Reading a minibinder interface on ribosomal protein uL13

The surface this binder covers is a patch of beta strands on bacterial uL13, a protein of the large ribosomal subunit. Nonpolar side chains lie in the middle of the patch, and lysines and arginines border it. The binder is a helical miniprotein of 68 residues that lays its first helix across this surface. All structures and binding effects described here are computed, and none is an experimental measurement.

Target sequence: MIARKTHLIDATDRVLGRLASEVAALLHGKNKPDFSPYKDIGDFVIIKNVKNLKITGRKMKQKEYFRHSGFLGGVRLTPFKKLFKENPAEVFKKAVYGMLPKNKLRKKMIKRLKILNAR

Starting binder sequence: SSYAERREIAYAQFEFQFMDYLDELEERYGPYSDAERKRIFNEAYDKFNAYMEANPDDPDVDAFFADL

Structure prediction before any mutation:
Amino acid sequence: MIARKTHLIDATDRVLGRLASEVAALLHGKNKPDFSPYKDIGDFVIIKNVKNLKITGRKMKQKEYFRHSGFLGGVRLTPFKKLFKENPAEVFKKAVYGMLPKNKLRKKMIKRLKILNAR
Amino acid sequence: SSYAERREIAYAQFEFQFMDYLDELEERYGPYSDAERKRIFNEAYDKFNAYMEANPDDPDVDAFFADL
């Protein structure tokens, strides 16, 4: 029997990329003393408040590209910023998935990630 | 944390532990069909719903699976 811990993490004010990397490491389990690349020994992770993630750097730069679309009088979001506002859980989950090792256990690892409803 | 949040966490923990519970059953008894897996899940889920109604303030998912 594999002993798995459950990590409850508040995403408020956490930088998206840094937190996604930390979650990927927990799901992978590579830092556990009994790690084997052939065993799925990663932990469970629950993320709350994913809508409150801090997004930094290049993604805010795309805001200027948005203004050349000819839309008058309204606020139009960049493609990434719009995607994050509409479904922050999906954006975060995709970021974590992209950081998991590319092997046959990858899909099992991501199933141990739960993102609570965005309330 | 709010009551609704604690309930969400308990159900997430149920789903997580059910995955390992089902893996243990399949290791012991051989693989199940998709229909059998769904039936096993639904039976456990119904029991868990009853457990949650009986334990609204302090559910213990480890204890639930210990008795399952």
């Amino acid at each position: 029997m594999i002993a798995r811990k459950t990590h409850l993490i508040d995403a408020t004010d956490r930088v998206l990329g840094r937190l996604a990397s930390e979650v990927a490491a927990l799901l992978h389990g590579k830092n556990k003393p009994d790690f084997s690349p052939y065993k799925d020994i990663g932990d469970f992770v629950i993320i709350k408040n994913v809508k409150n993630l801090k997004i930094t750097g290049r993604k805010m730069k795309q805001k200027e590209y948005f203004r050349h679309s000819g839309f008058l009088g309204g606020v139009r979001l960049t493609p990434f910023k719009k995607l994050f506002k509409e479904n922050p859980a999906e954006v975060f989950k995709k970021a974590v998935y992209g950081m998991l090792p590319k092997n046959k256990l990858r899909k099992k690892m991501i199933k141990r990630l739960k993102i609570l409803n965005a309330r | 944390s709010s009551y609704a949040e604690r309930r969400e966490i308990a159900y997430a923990q149920f789903e997580f532990q059910f995955m390992d519970y089902l893996d243990e059953l399949e290791e012991r008894y051989g693989p199940y069909s998709d229909a059998e897996r769904k039936r096993i899940f639904n039976e456990a889920y119904d029991k868990f719903n009853a457990y949650m109604e009986a334990n609204p303030d302090d559910p213990d998912v480890d204890a639930f699976f210990a008795d399952l």

The target's nonpolar patch includes L8, F44, I46 and L116, and its positive border includes R4, K48, K111, R112 and K114. Mutations always belong to the binder. Each design is made from the best one so far, called the parent, and is compared with it.

Is binding expected to be better after I9E/M19Y, or not? In the starting design's first helix, I9 rests against target L8 and L116, while M19 lies against target K111.

Prediction: Not. It's far worse, and the binder cannot be placed reliably on the target. A charge beside two leucines is plausibly costly, though the tyrosine may share the blame.

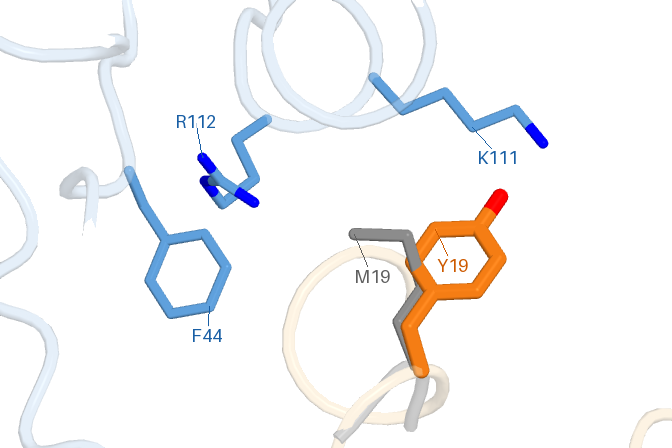
M19Y is overlaid on the parent's pose near target F44, K111 and R112, with the old side chain gray, the new one orange and target residues blue. Each close-up shows one of several predicted models, with close polar atoms joined by dashes; the description keeps to bonds found in a majority of the models.

Does E8R/E15L affect how the binder is modelled to bind? Binder E8 contacts target L116 and N117 and hydrogen bonds to the backbone of the latter. Binder E15 only grazes target K114.

Prediction: It seems to: binding weakens greatly, with no dependable pose. The pair removes two negative charges and adds a positive one, which probably suits this positively charged surface poorly.

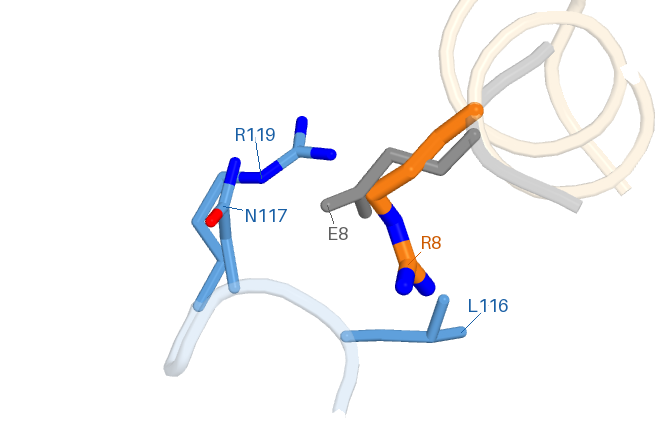
E8R is overlaid on the parent's pose beside target L116, N117 and R119.

With A4W/M19W, is the binder predicted to become less sticky toward the target? A4, early in the first helix, has no lasting target contact, and M19 leans on target K111.

Prediction: Yes, much less sticky. No trustworthy complex emerges. Both designs with an aromatic ring at binder position 19 fare badly, hinting that flexible methionine fits better, but neither tests that mutation alone.

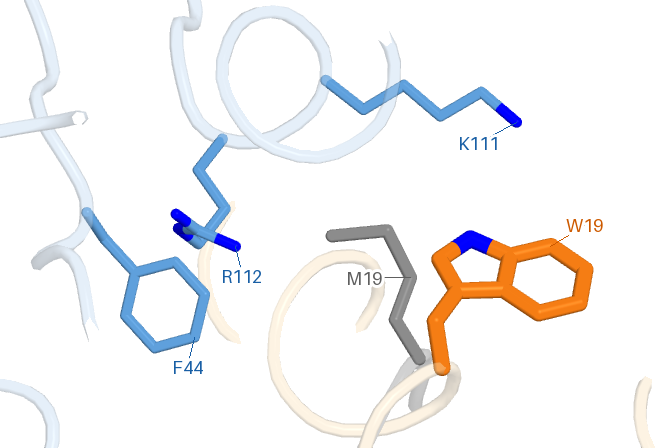
M19W is shown with target F44, K111 and R112.

Is computed binding better after E15L/F16K, or not? Binder E15 brushes target K114, whereas F16 sits among target F44, I46, R112 and K114.

Prediction: Not. It's much worse, and the binder's placement is uncertain. Lysine likely gives up the ring's nonpolar packing while bringing a positive charge close to two others.

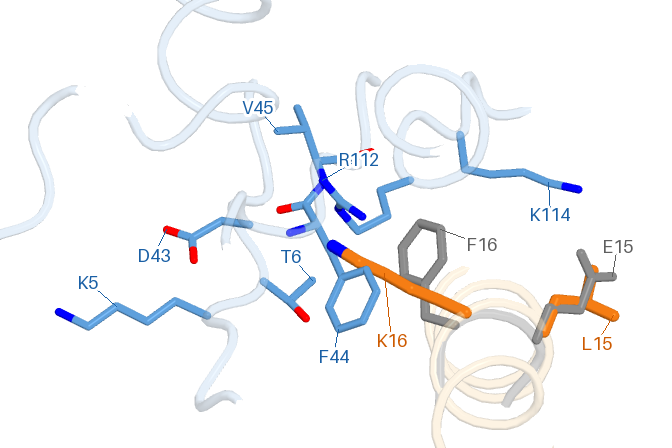
E15L/F16K is overlaid on the parent's pose near target F44, R112 and K114.

Does E24F/D67G alter predicted binding? E24, in the binder's first helix, just reaches target M1. D67, in the third helix, makes no consistent target contact.

Prediction: It seems to: binding improves, and this design becomes the parent. F24 still only skims target M1 and G67 gains no steady partner, although binder F16 adds a contact with target L113. These small changes do not clearly explain the gain or show which mutation provides it.

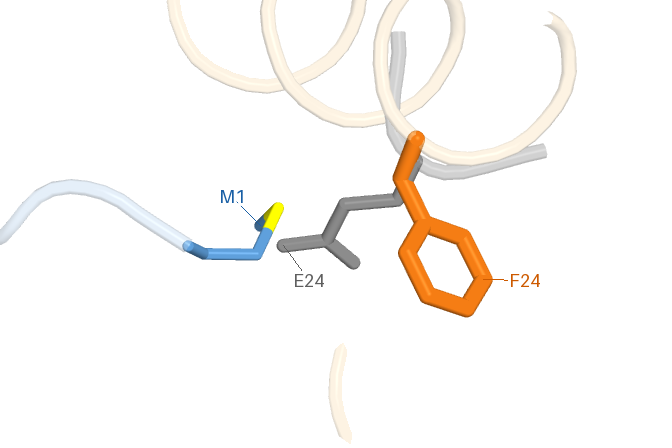
E24F is shown beside target M1.

Is the E8M/F24M design expected to be less sticky? In the new parent, E8 lies against target L116 and hydrogen bonds to the backbone of target N117, while F24 lightly touches target M1.

Prediction: Yes, far less sticky. M8 makes only glancing contact with target L116 and N117, M24 has no steady contact, and binder A12 loses its packing against target K114. Methionine cannot match glutamate as a hydrogen bond acceptor, which may loosen this end of the helix.

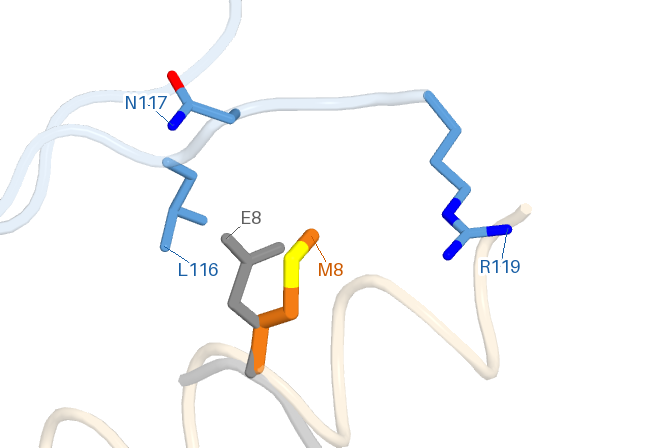
E8M is shown with target L116, N117 and R119.

Is modelled binding better after E8F/F16D, or not? Binder E8 meets target L116 and the N117 backbone. Binder F16 nestles among target F44, I46, R112, L113 and K114.

Prediction: Not. It's far worse, with no reliable bound arrangement. Aspartate might seem a match for the nearby positive residues, but this site probably calls for nonpolar contact, which the carbon chains of lysine and arginine also offer. Losing E8 may add to the cost.

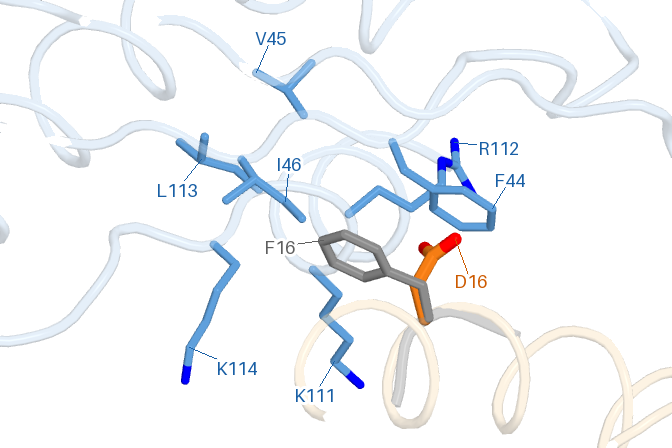
F16D is overlaid on the parent's pose near target F44, I46, R112 and K114.

Does E8R/F16S affect computed binding? Again the mutations replace the glutamate beside target L116 and N117 and the ring that covers target F44 and I46.

Prediction: It seems to: binding weakens sharply, and no pose can be trusted. Serine is presumably too small and polar to replace the ring, and arginine's side chain cannot accept a hydrogen bond as glutamate's does.

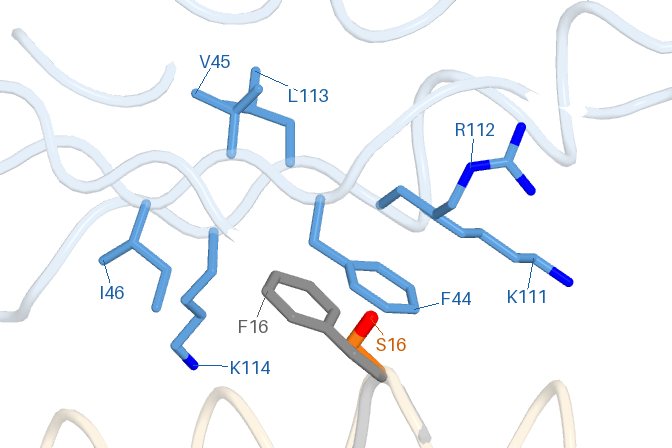
F16S is overlaid on the parent's pose among target F44, I46, R112 and K114.

With Q13L/F16I, does the modelled binder become less sticky? Binder Q13 grazes target T6 and I46. One helical turn along, F16 spans target F44, I46 and R112 through K114.

Prediction: Yes, less sticky. L13 settles against target T6 and I46, but I16 keeps only target F44. Binder Q17 and D20 also reach F44, and E15 forms a salt bridge with target K114, while binder M19 and D23 lose target K111 and K108, respectively. Isoleucine branches close to the backbone and may fill this site too poorly for the added contacts to compensate.

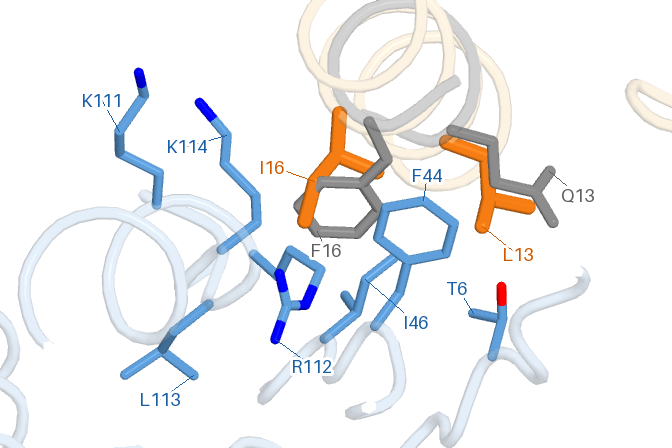
Q13L/F16I is shown with target T6, F44, I46, R112 and K114.

Is predicted binding better after F16L/Q17V, or not? Binder F16 occupies the site formed by target F44, I46 and R112 through K114, and its neighbor Q17 has only a faint contact with target F44.

Prediction: Better, yes, and both mutations carry forward. L16 retains target F44, I46, R112 and K114. V17 and binder D20 now press on target F44, and binder Q13 hydrogen bonds to target T6. The gain comes although binder E8 loses its bond to target N117, M19 its contact with target K111, and D23 its salt bridge to target K108. Leucine and valine together plausibly cover the nonpolar center more snugly.

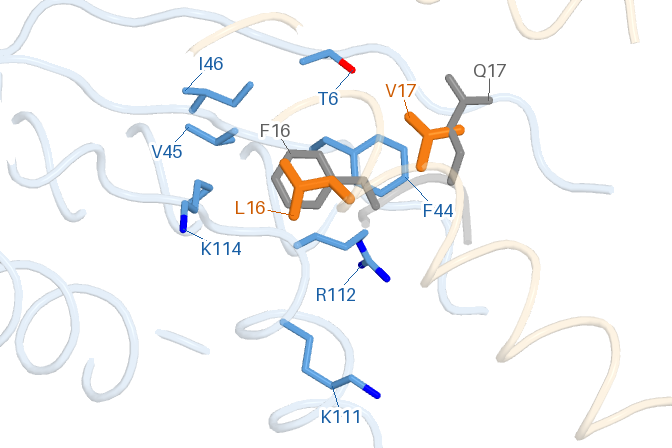
F16L/Q17V is shown with target T6, F44, I46, R112 and K114.

Does E5W/V17M change the expected binding? In this parent, E5 forms salt bridges with target K48 and R119, and V17 rests on target F44.

Prediction: It seems to: binding weakens. W5 lies against target K48 and A118 without pairing charges, and M17 keeps target F44. Salt bridges from binder E8, D23 and E27 to target R119, K111 and K108, respectively, also disappear, though binder E15 gains one to target K114. Poorer charge pairing along the border is a likely cause.

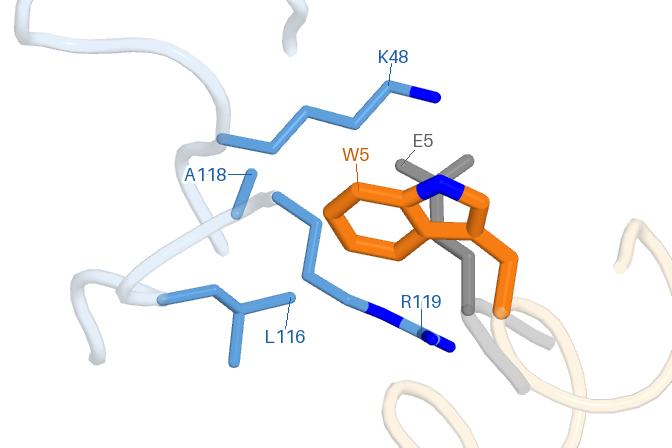
E5W is shown with target K48, L116, A118 and R119.

Is A12I/L16Y predicted to make the binder less sticky? Binder A12 lightly touches target I46, K114 and L116, and L16 fits among target F44, I46, R112 and K114.

Prediction: Yes, much less sticky, with no convincing placement. Both mutations enlarge side chains that face the target, so crowding may hold the helix off the strands.

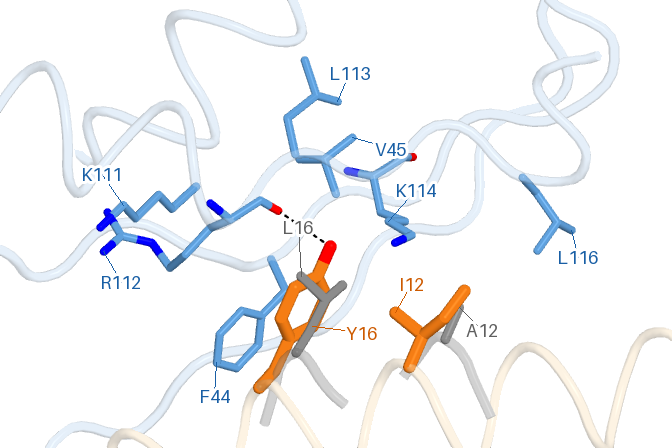
A12I/L16Y is shown with target F44, R112, K114 and L116.

Is computed binding better after I9W/D20Y, or not? Binder I9 contacts target L8. Binder D20 lies against target R4 and F44 and forms a salt bridge with the arginine.

Prediction: Not. It's far worse, and the complex is too uncertain to assign contacts. Tyrosine lacks the charge that pairs with target R4, and tryptophan may be too bulky beside target L8.

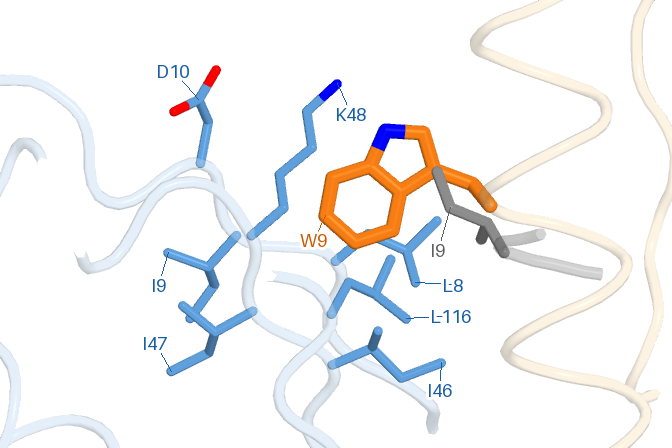
I9W is shown with target L8, I46, K48 and L116.

Does Q13S/D23Y affect modelled binding? Binder Q13 touches and hydrogen bonds to target T6, while D23, further along the first helix, pairs with target K111.

Prediction: It seems to: binding weakens greatly. S13 scarcely reaches target T6 and I46, and Y23 meets target K111 without a salt bridge. Serine is probably too short to keep glutamine's hydrogen bond, though the lost charge may also matter.

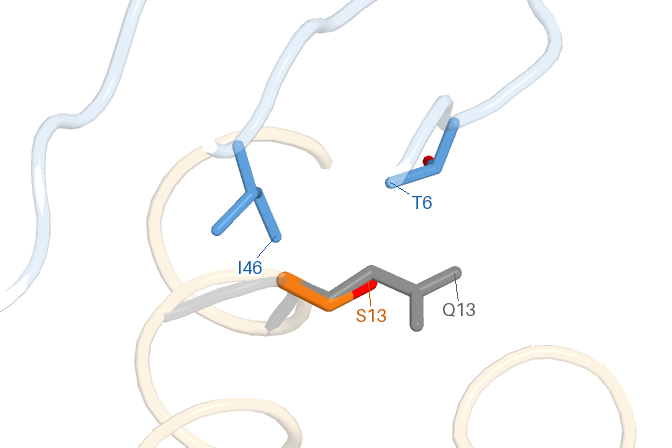
Q13S is shown beside target T6 and I46.

With F41Y/A44V, is the binder expected to become less sticky? Both residues sit in its second helix, and neither has a persistent target contact.

Prediction: No, it becomes stickier, and this design is the new parent. Y41 and V44 also stay off the interface. Binder M19 regains target K111, while binder D20 leaves target F44 and the salt bridges from binder E8 and D23 to target R119 and K111 are lost. The contacts do not explain the improvement; an indirect effect on how the binder's helices pack is possible.

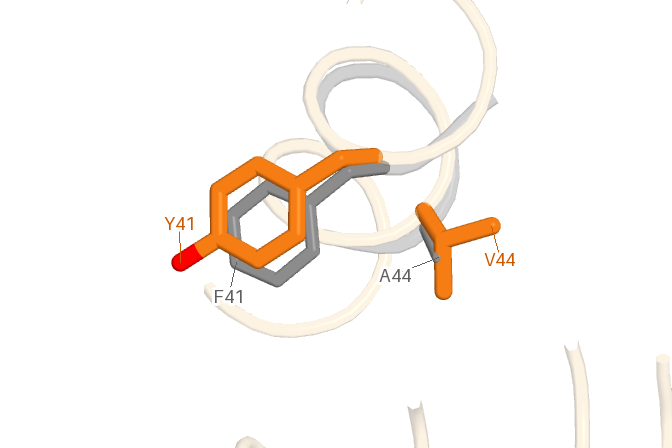
F41Y/A44V is shown, with no target residue near enough to draw.

Is predicted binding better after I9E/D20N, or not? Binder I9 sits against target L8, and D20 makes a salt bridge with target R4.

Prediction: Not. It's much worse. E9 keeps target L8 and pairs with target K48, but binder E5 loses its own bridge to that lysine. N20 touches target M1 and F44 and hydrogen bonds to target R4 and the I2 backbone. These new contacts apparently cannot offset a lost charge pair at R4, a charge placed beside leucine, or both.

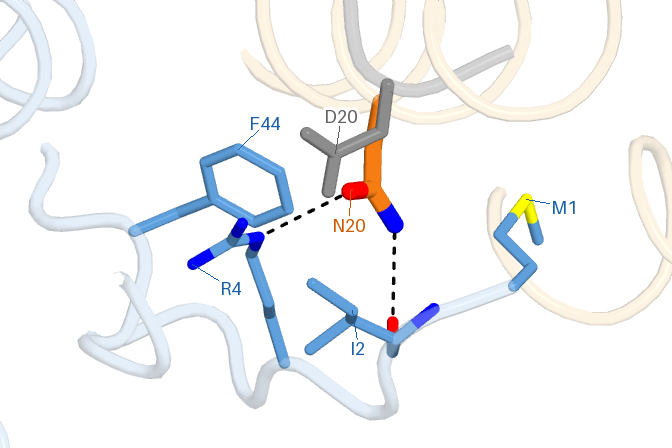
D20N is shown with target M1, I2, R4 and F44.

Does V17L/F24I affect computed binding? Binder V17 contacts target F44, and F24 by now rests against target M1.

Prediction: It seems to: binding weakens. L17 and I24 keep the same partners, so the contacts offer no explanation. Side-chain shape may matter even when the chemistry stays nonpolar.

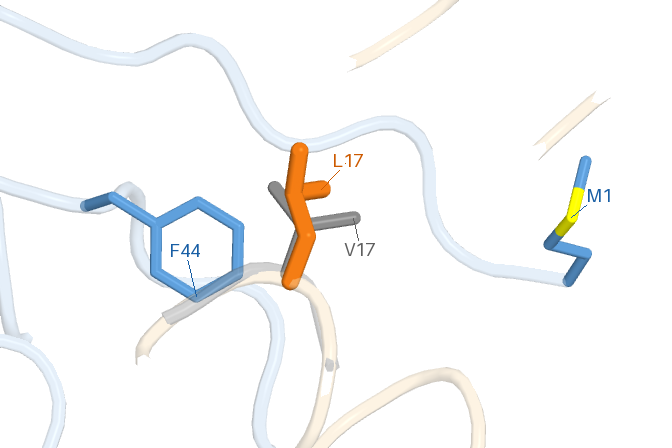
V17L is shown with target M1 and F44.

Does E8M/D20F leave the modelled binder less sticky? Binder E8 lies along target L116, and D20 pairs with target R4.

Prediction: Yes, far less sticky. M8 only brushes target L116, and F20 trades target R4 for F44, K111 and R112. Binder M19 loses target K111, although binder Q13 gains target I46 and binder D62 hydrogen bonds to target T6. Extra packing seems a poor substitute for the two acidic side chains.

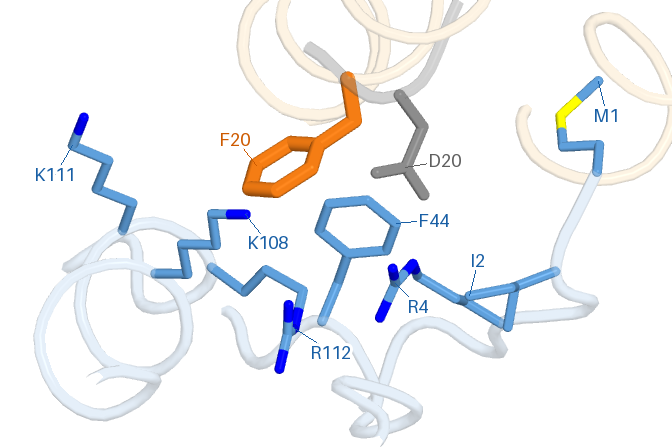
D20F is shown with target R4, F44, K111 and R112.

Is binding expected to be better after L16I/D20N, or not? Binder L16 meets target F44, I46, R112 and K114, while D20 holds its salt bridge to target R4.

Prediction: Not. It's far worse. I16 loses target K114, and N20 touches target F44 but offers target R4 only a hydrogen bond. Each mutation also appears in an earlier unfavorable pair, suggesting that leucine's shape and aspartate's charge may both count.

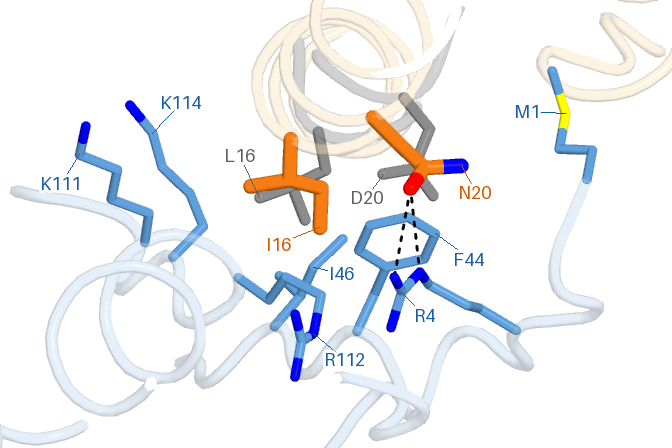
L16I/D20N is shown with target R4, F44, I46, R112 and K114.

The best design overall carries F16L/Q17V/E24F/F41Y/A44V/D67G. It is predicted to bind far better than the starting design, and its interface is modelled with confidence.

Final binder sequence: SSYAERREIAYAQFELVFMDYLDFLEERYGPYSDAERKRIYNEVYDKFNAYMEANPDDPDVDAFFAGL

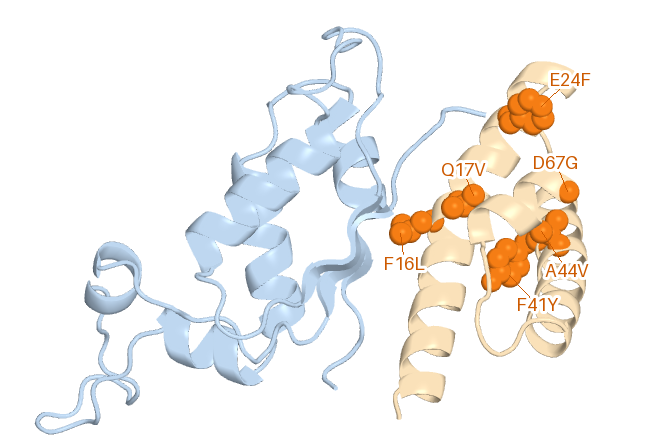
The final complex shows the target in pale blue and the binder in pale orange, with side chains that differ from the start as orange spheres.

The predictions favor a helix with a closely fitting nonpolar center and acidic residues on either side. Because every design changes two residues, the preferences at single positions are inferences. At the center, binder L16 and V17 cover target F44, with L16 also reaching target I46, R112 and K114. Binder I9 supplies a nonpolar partner for target L8, A12 stays small, and Q13 is long enough to hydrogen bond to target T6. Toward the edges, flexible binder M19 lies on target K111, and aromatic Y21 and F24 meet target M1. Binder E5 and D20 pair with target K48 and R4, and glutamate is also favored at binder position 8, beside target L116.

The predictions argue against removing those acidic residues, even when the replacement makes new contacts. They also disfavor charged or polar residues, tyrosine or isoleucine at binder position 16, a negative charge at position 9, and added bulk at positions 9, 12 and 19.